Scientist: The target is the LPS-assembly lipoprotein LptE from Oceanospirillaceae: MFSSRLLSKTLVICLILLTSSCGWQLRGYHTGTLNISDLSLNTDKINHPQFSKVFKDTLASEYKIQISAQASVKTRIDRLSETKRVSSKDRAGDASEYEHTITLTITTELEQDSMTQSFISVQRQSYDQDNLLSSDMQERSAKRQAYQELTRQYASYLSKQLSK

The starting design is an 82-residue minibinder: GLEEIRKELEELAKESGKIAVKDKGENILYLPMPNGDAPSVIYDNKKKAFYLIYYEDGKEEVKKFEDADDLIDFIKEVVAQQ

Computed backbone of the complex, before any changes:
């Protein structure tokens, strides 16, 4: 009799714990998984090999999606716009931080549907005019982070379109 | 500091077709490549030295040069690996 009641309460607690953890994984699911393994990529409208490389690498490493000319999901990069502005200055009035705003416009073709969407990433970069090596490395990191974020936003968008 | 380096790099770009040369600032040149790598040449006025940010097996590397000719020779090797 004692072990039956204890087993029942233990099973209920385990079931509650299992249901509690599902919500966290579902949020990651929208950003980290898609039901396709490839897509085609057309970059003829832009000349930006650096973005194209990060886009492909991020899809492959984070979403297990490869670029293939034969893929049924077809994508075209219509525009990649980049701006850079001073966002902070030091006591002497010299730039100490830049803000990068990068906008991606991309068209997706799913069988008979064609959809165009824009995405924006804003990344900040520390700047020191007396340390150009470090400042350039930080700019490269900021732009890479922006390209990765844009790719993740697109993957999330694509996931929602595929689940309709 | 980067004027003569710029001229030699522009000649390399024209002859090889494997890099471009872009000014990024007074003491910084970008060398975009078709594969998406974009090395930088940076001149540090305080240290009187060049720094090259480049890529080897997909990893970002930094190398210091005090001699412009050594820098150019190394960049030619990086370009030739494509």

How does it sit?

Colleague: Its strands lie against target helices. Binder I28, I42 and Y51 cover the target's L132/L133 patch, while binder S40 hydrogen-bonds to target D136 and R140. All structures and binding effects here are computed predictions rather than measurements.

Scientist: The first step is D37T/A38R, in a binder loop. D37 forms a salt bridge with target K53, while A38 touches target Q50 and bonds through its backbone to R140. What happens?

Colleague: Predicted affinity increases, and both substitutions carry forward. T37 only grazes target P49, but R38 keeps the backbone bond and pairs with target D136 and E139. Those bridges may outweigh repulsion from target R140 and K143, though neither substitution can be credited alone.

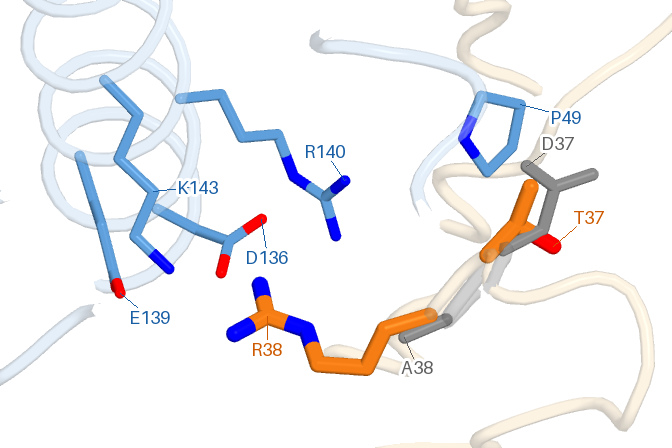
D37T/A38R near target P49, D136, E139, R140 and K143, with old side chains overlaid in gray, new ones orange and target residues blue. Only one of the repeated predictions is pictured each time, with dashes for its possible hydrogen bonds; some don't hold up in repeat predictions, and the text doesn't count them.

Scientist: And N27Y/E60R? Loop residue N27 brushes target L132, and E60, on strand 5, forms a salt bridge with target R140.

Colleague: Predicted affinity decreases sharply, and no reliable binding arrangement emerges. Arginine facing arginine could be responsible, but Y27 may contribute too.

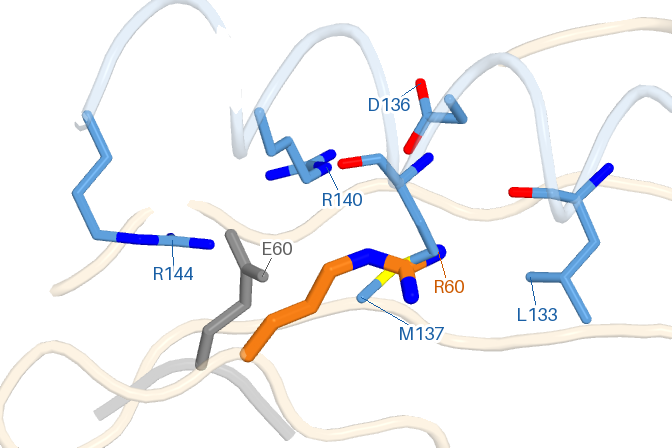
E60R laid onto the earlier pose, near target M137, R140 and R144.

Scientist: What about E60L alone, replacing that partner of target R140 with a neutral side chain?

Colleague: It decreases predicted affinity. Leucine rests against target M137 and R140, but that packing apparently cannot replace the charge pair.

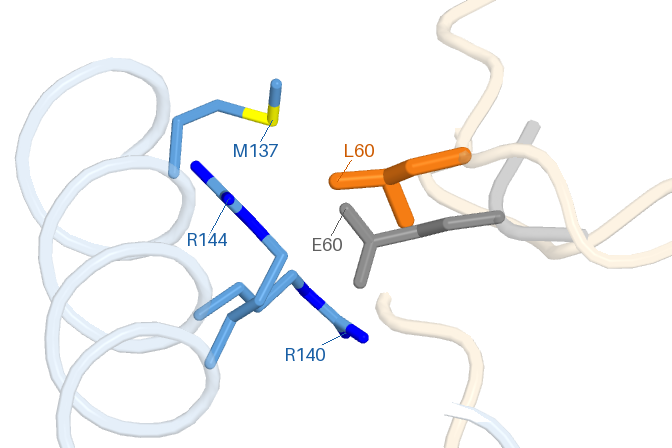
E60L beside target M137, R140 and R144.

Scientist: On strand 4, Y55 touches target Q50 and hydrogen-bonds to R140. How does Y55H fare?

Colleague: There is a large decrease in predicted affinity. Histidine merely skims target K53, probably being too short to maintain tyrosine's contacts. Binder R38 also loses its bridge to target E139.

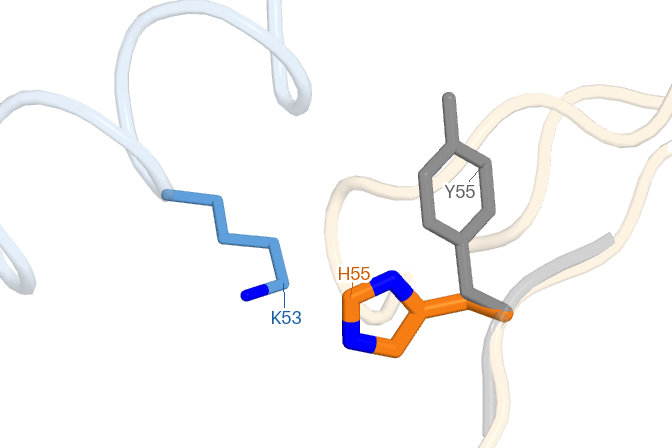
Y55H near target K53, with the old binder laid onto the new pose.

Scientist: I28, on strand 2, lies against target L132. What does I28V do?

Colleague: Predicted affinity decreases steeply. Valine, one carbon smaller, hardly reaches L132, suggesting that this hydrophobic contact needs isoleucine's length.

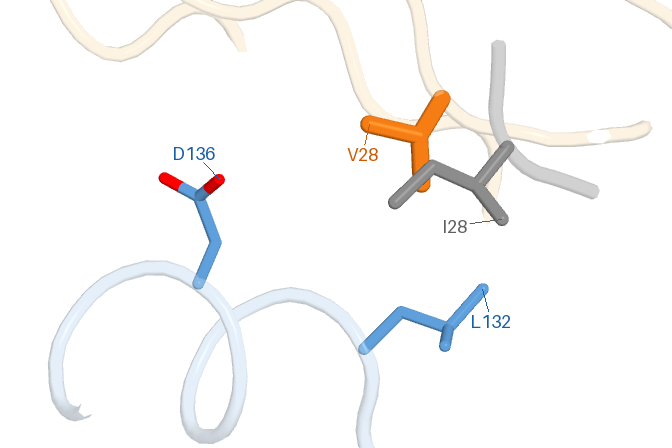
I28V beside target L132 and D136.

Scientist: Next is I42M, on strand 3, where isoleucine nestles against target L132, L133 and D136.

Colleague: That greatly decreases predicted affinity, and the binder cannot be placed with confidence. Flexible methionine may fit the patch less well than a compact, branched side chain.

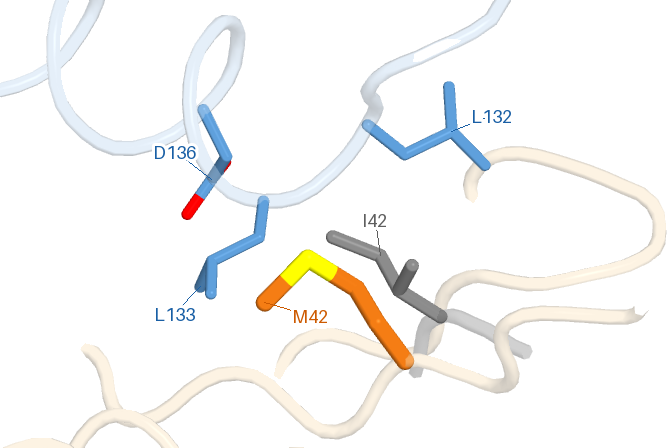
I42M with target L132, L133 and D136.

Scientist: And I42L/Y51F? That changes the same isoleucine along with strand 4's Y51, which contacts target L133.

Colleague: Predicted affinity again decreases sharply. Both new residues keep the old partners, so their contacts don't explain it. Elsewhere, binder contacts with target N47, Q50 and E139 change, perhaps reflecting a shifted fit that either substitution could cause.

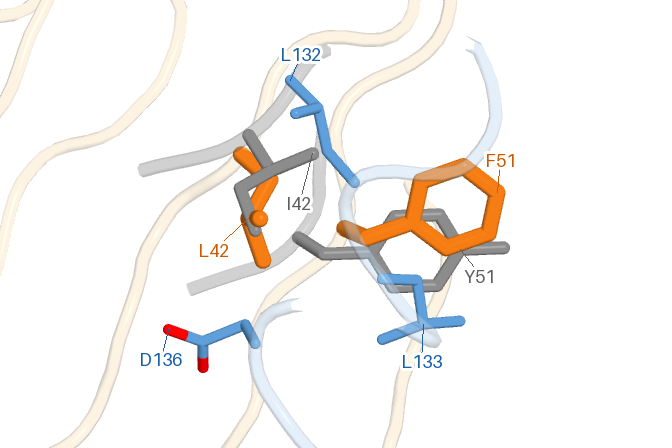
I42L/Y51F with target L132, L133 and D136.

Scientist: The running best still has E60 paired with target R140. What about E60Q?

Colleague: A decrease in predicted affinity follows. Glutamine is similar in size but uncharged, and only brushes target M137 and R140. Together with E60L, this suggests the negative charge matters.

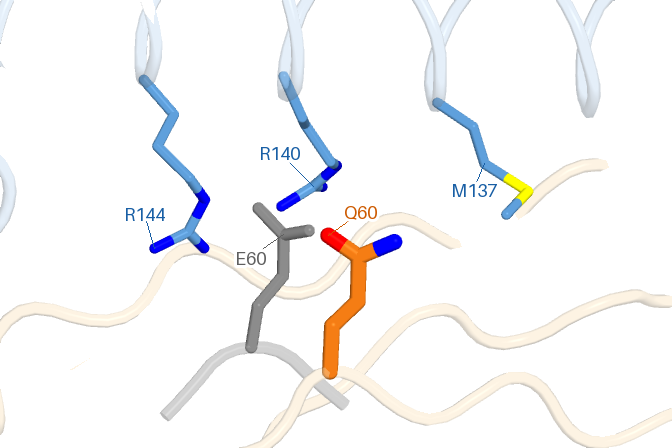
E60Q near target M137, R140 and R144.

Scientist: S40, on strand 3, hydrogen-bonds to target D136 and R140. What comes of S40H?

Colleague: Predicted affinity decreases greatly, with no dependable pose. The ring probably crowds a spot where serine's small hydroxyl fits.

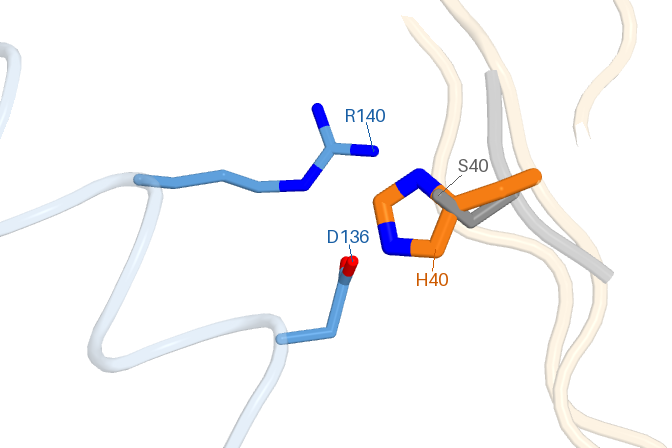
S40H laid onto the earlier pose, beside target D136 and R140.

Scientist: In the running best, strand 2's Y30 only grazes target K84, D136 and E139. How about Y30K?

Colleague: This step increases predicted affinity and becomes the running best. K30 forms salt bridges with target D136 and E139, despite lying near R140. Binder R38 gives up those bridges and its own close approach to R140's charge. Lysine here may be better placed to serve the acidic pair.

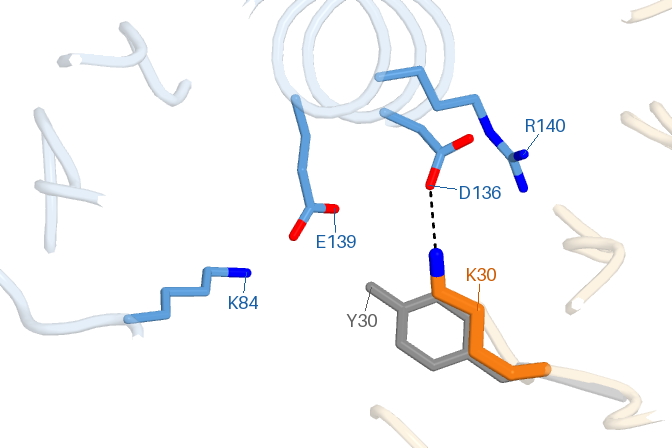
Y30K among target K84, D136, E139 and R140.

Scientist: Binder I53, on strand 4, packs against target L133, M137 and R140. What happens with I53V?

Colleague: Predicted affinity increases, so V53 is kept. It still touches target R140 and adds a backbone hydrogen bond to it. Binder Y55 now reaches target P49, and binder V62 regains target L133. The smaller side chain may let the sheet settle closer.

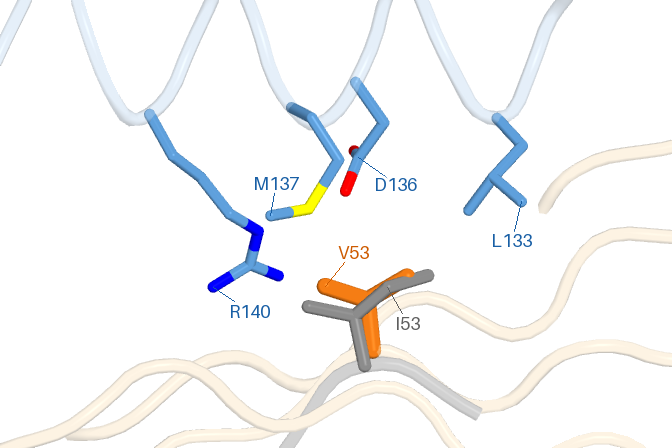
I53V with target L133, D136, M137 and R140.

Scientist: Y51 still leans on target L133. And Y51T?

Colleague: The decrease in predicted affinity is large, and the binder's placement becomes uncertain. Threonine likely cannot cover that leucine as the aromatic ring does.

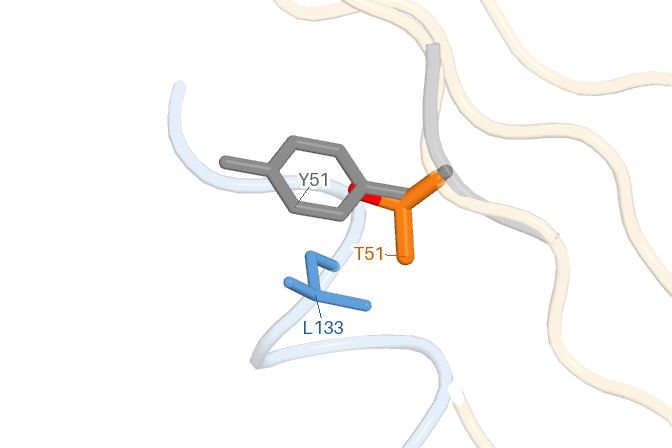
Y51T laid onto the earlier pose, near target L133.

Scientist: Loop residue P39 makes only glancing contact with target R140. What does P39T do?

Colleague: It decreases predicted affinity. Threonine touches R140 just as lightly. Binder Y55 and E60 gain polar contacts with that arginine, but the backbone bonds from binder P34 to target N47 and binder V53 to target R140 disappear. Proline may hold the loop in a useful shape.

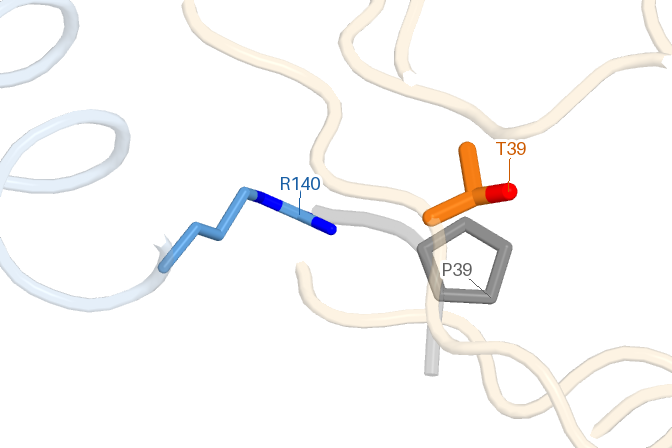
P39T beside target R140.

Scientist: What about S40Q, exchanging the hydroxyl that bonds to target D136 and R140 for an amide?

Colleague: Predicted affinity decreases steeply, leaving no convincing pose. Glutamine and histidine can both hydrogen-bond, so size is the likelier problem.

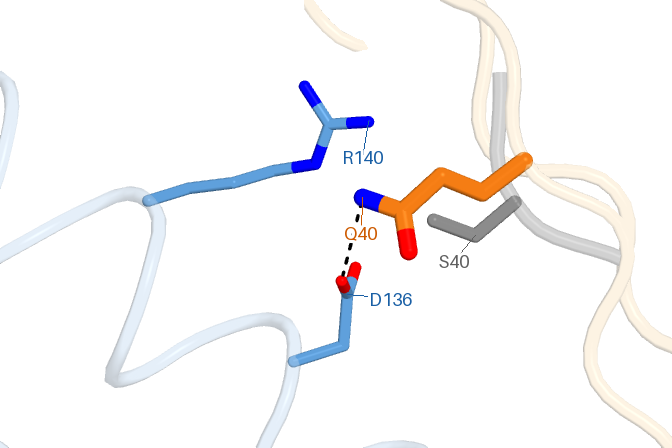
S40Q with target D136 and R140.

Scientist: And P39V, at the proline that skims target R140?

Colleague: Predicted affinity decreases. Valine also scarcely meets R140, and binder V53 again loses its backbone bond there. With both polar and nonpolar replacements falling short, proline's backbone constraint seems the useful feature.

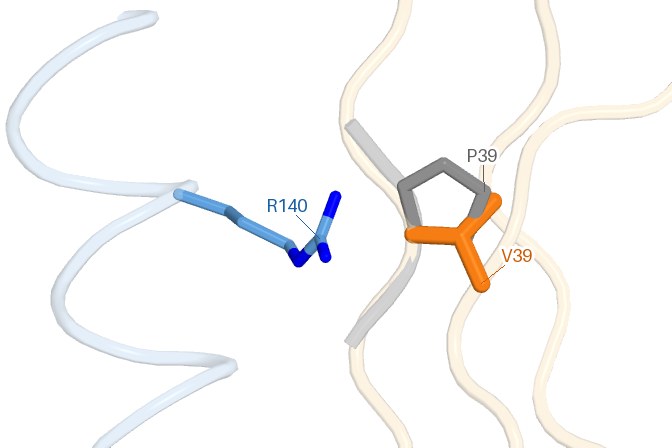
P39V beside target R140.

Scientist: Which design is best overall?

Colleague: The one carrying Y30K/D37T/A38R/I53V, with a confidently modelled interface and a large increase in predicted affinity over the start: GLEEIRKELEELAKESGKIAVKDKGENILKLPMPNGTRPSVIYDNKKKAFYLVYYEDGKEEVKKFEDADDLIDFIKEVVAQQ

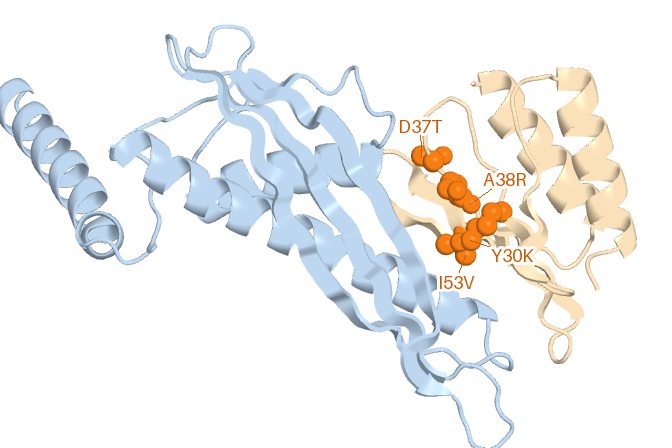
The final complex, with the target pale blue, the binder pale orange and the Y30K/D37T/A38R/I53V side chains as orange spheres.

Scientist: So what does this target want from a binder?

Colleague: The predictions favor closely fitted hydrophobic cover for target L132, L133 and M137, supplied by binder I28, I42, Y51 and V62, with binder Y55's ring against target P49 and Q50. They favor lysine at binder position 30, facing target D136 and E139, and glutamate at 60, which finally packs against target R140 and pairs with R144.

Around target R140, they favor the binder's small S40, compact V53, backbone hydrogen bonds from R38 and V53, and proline at 39. They argue against enlarging binder S40, neutralizing E60, shrinking I28, Y51 or Y55, or assuming that another hydrophobic residue can stand in for I42.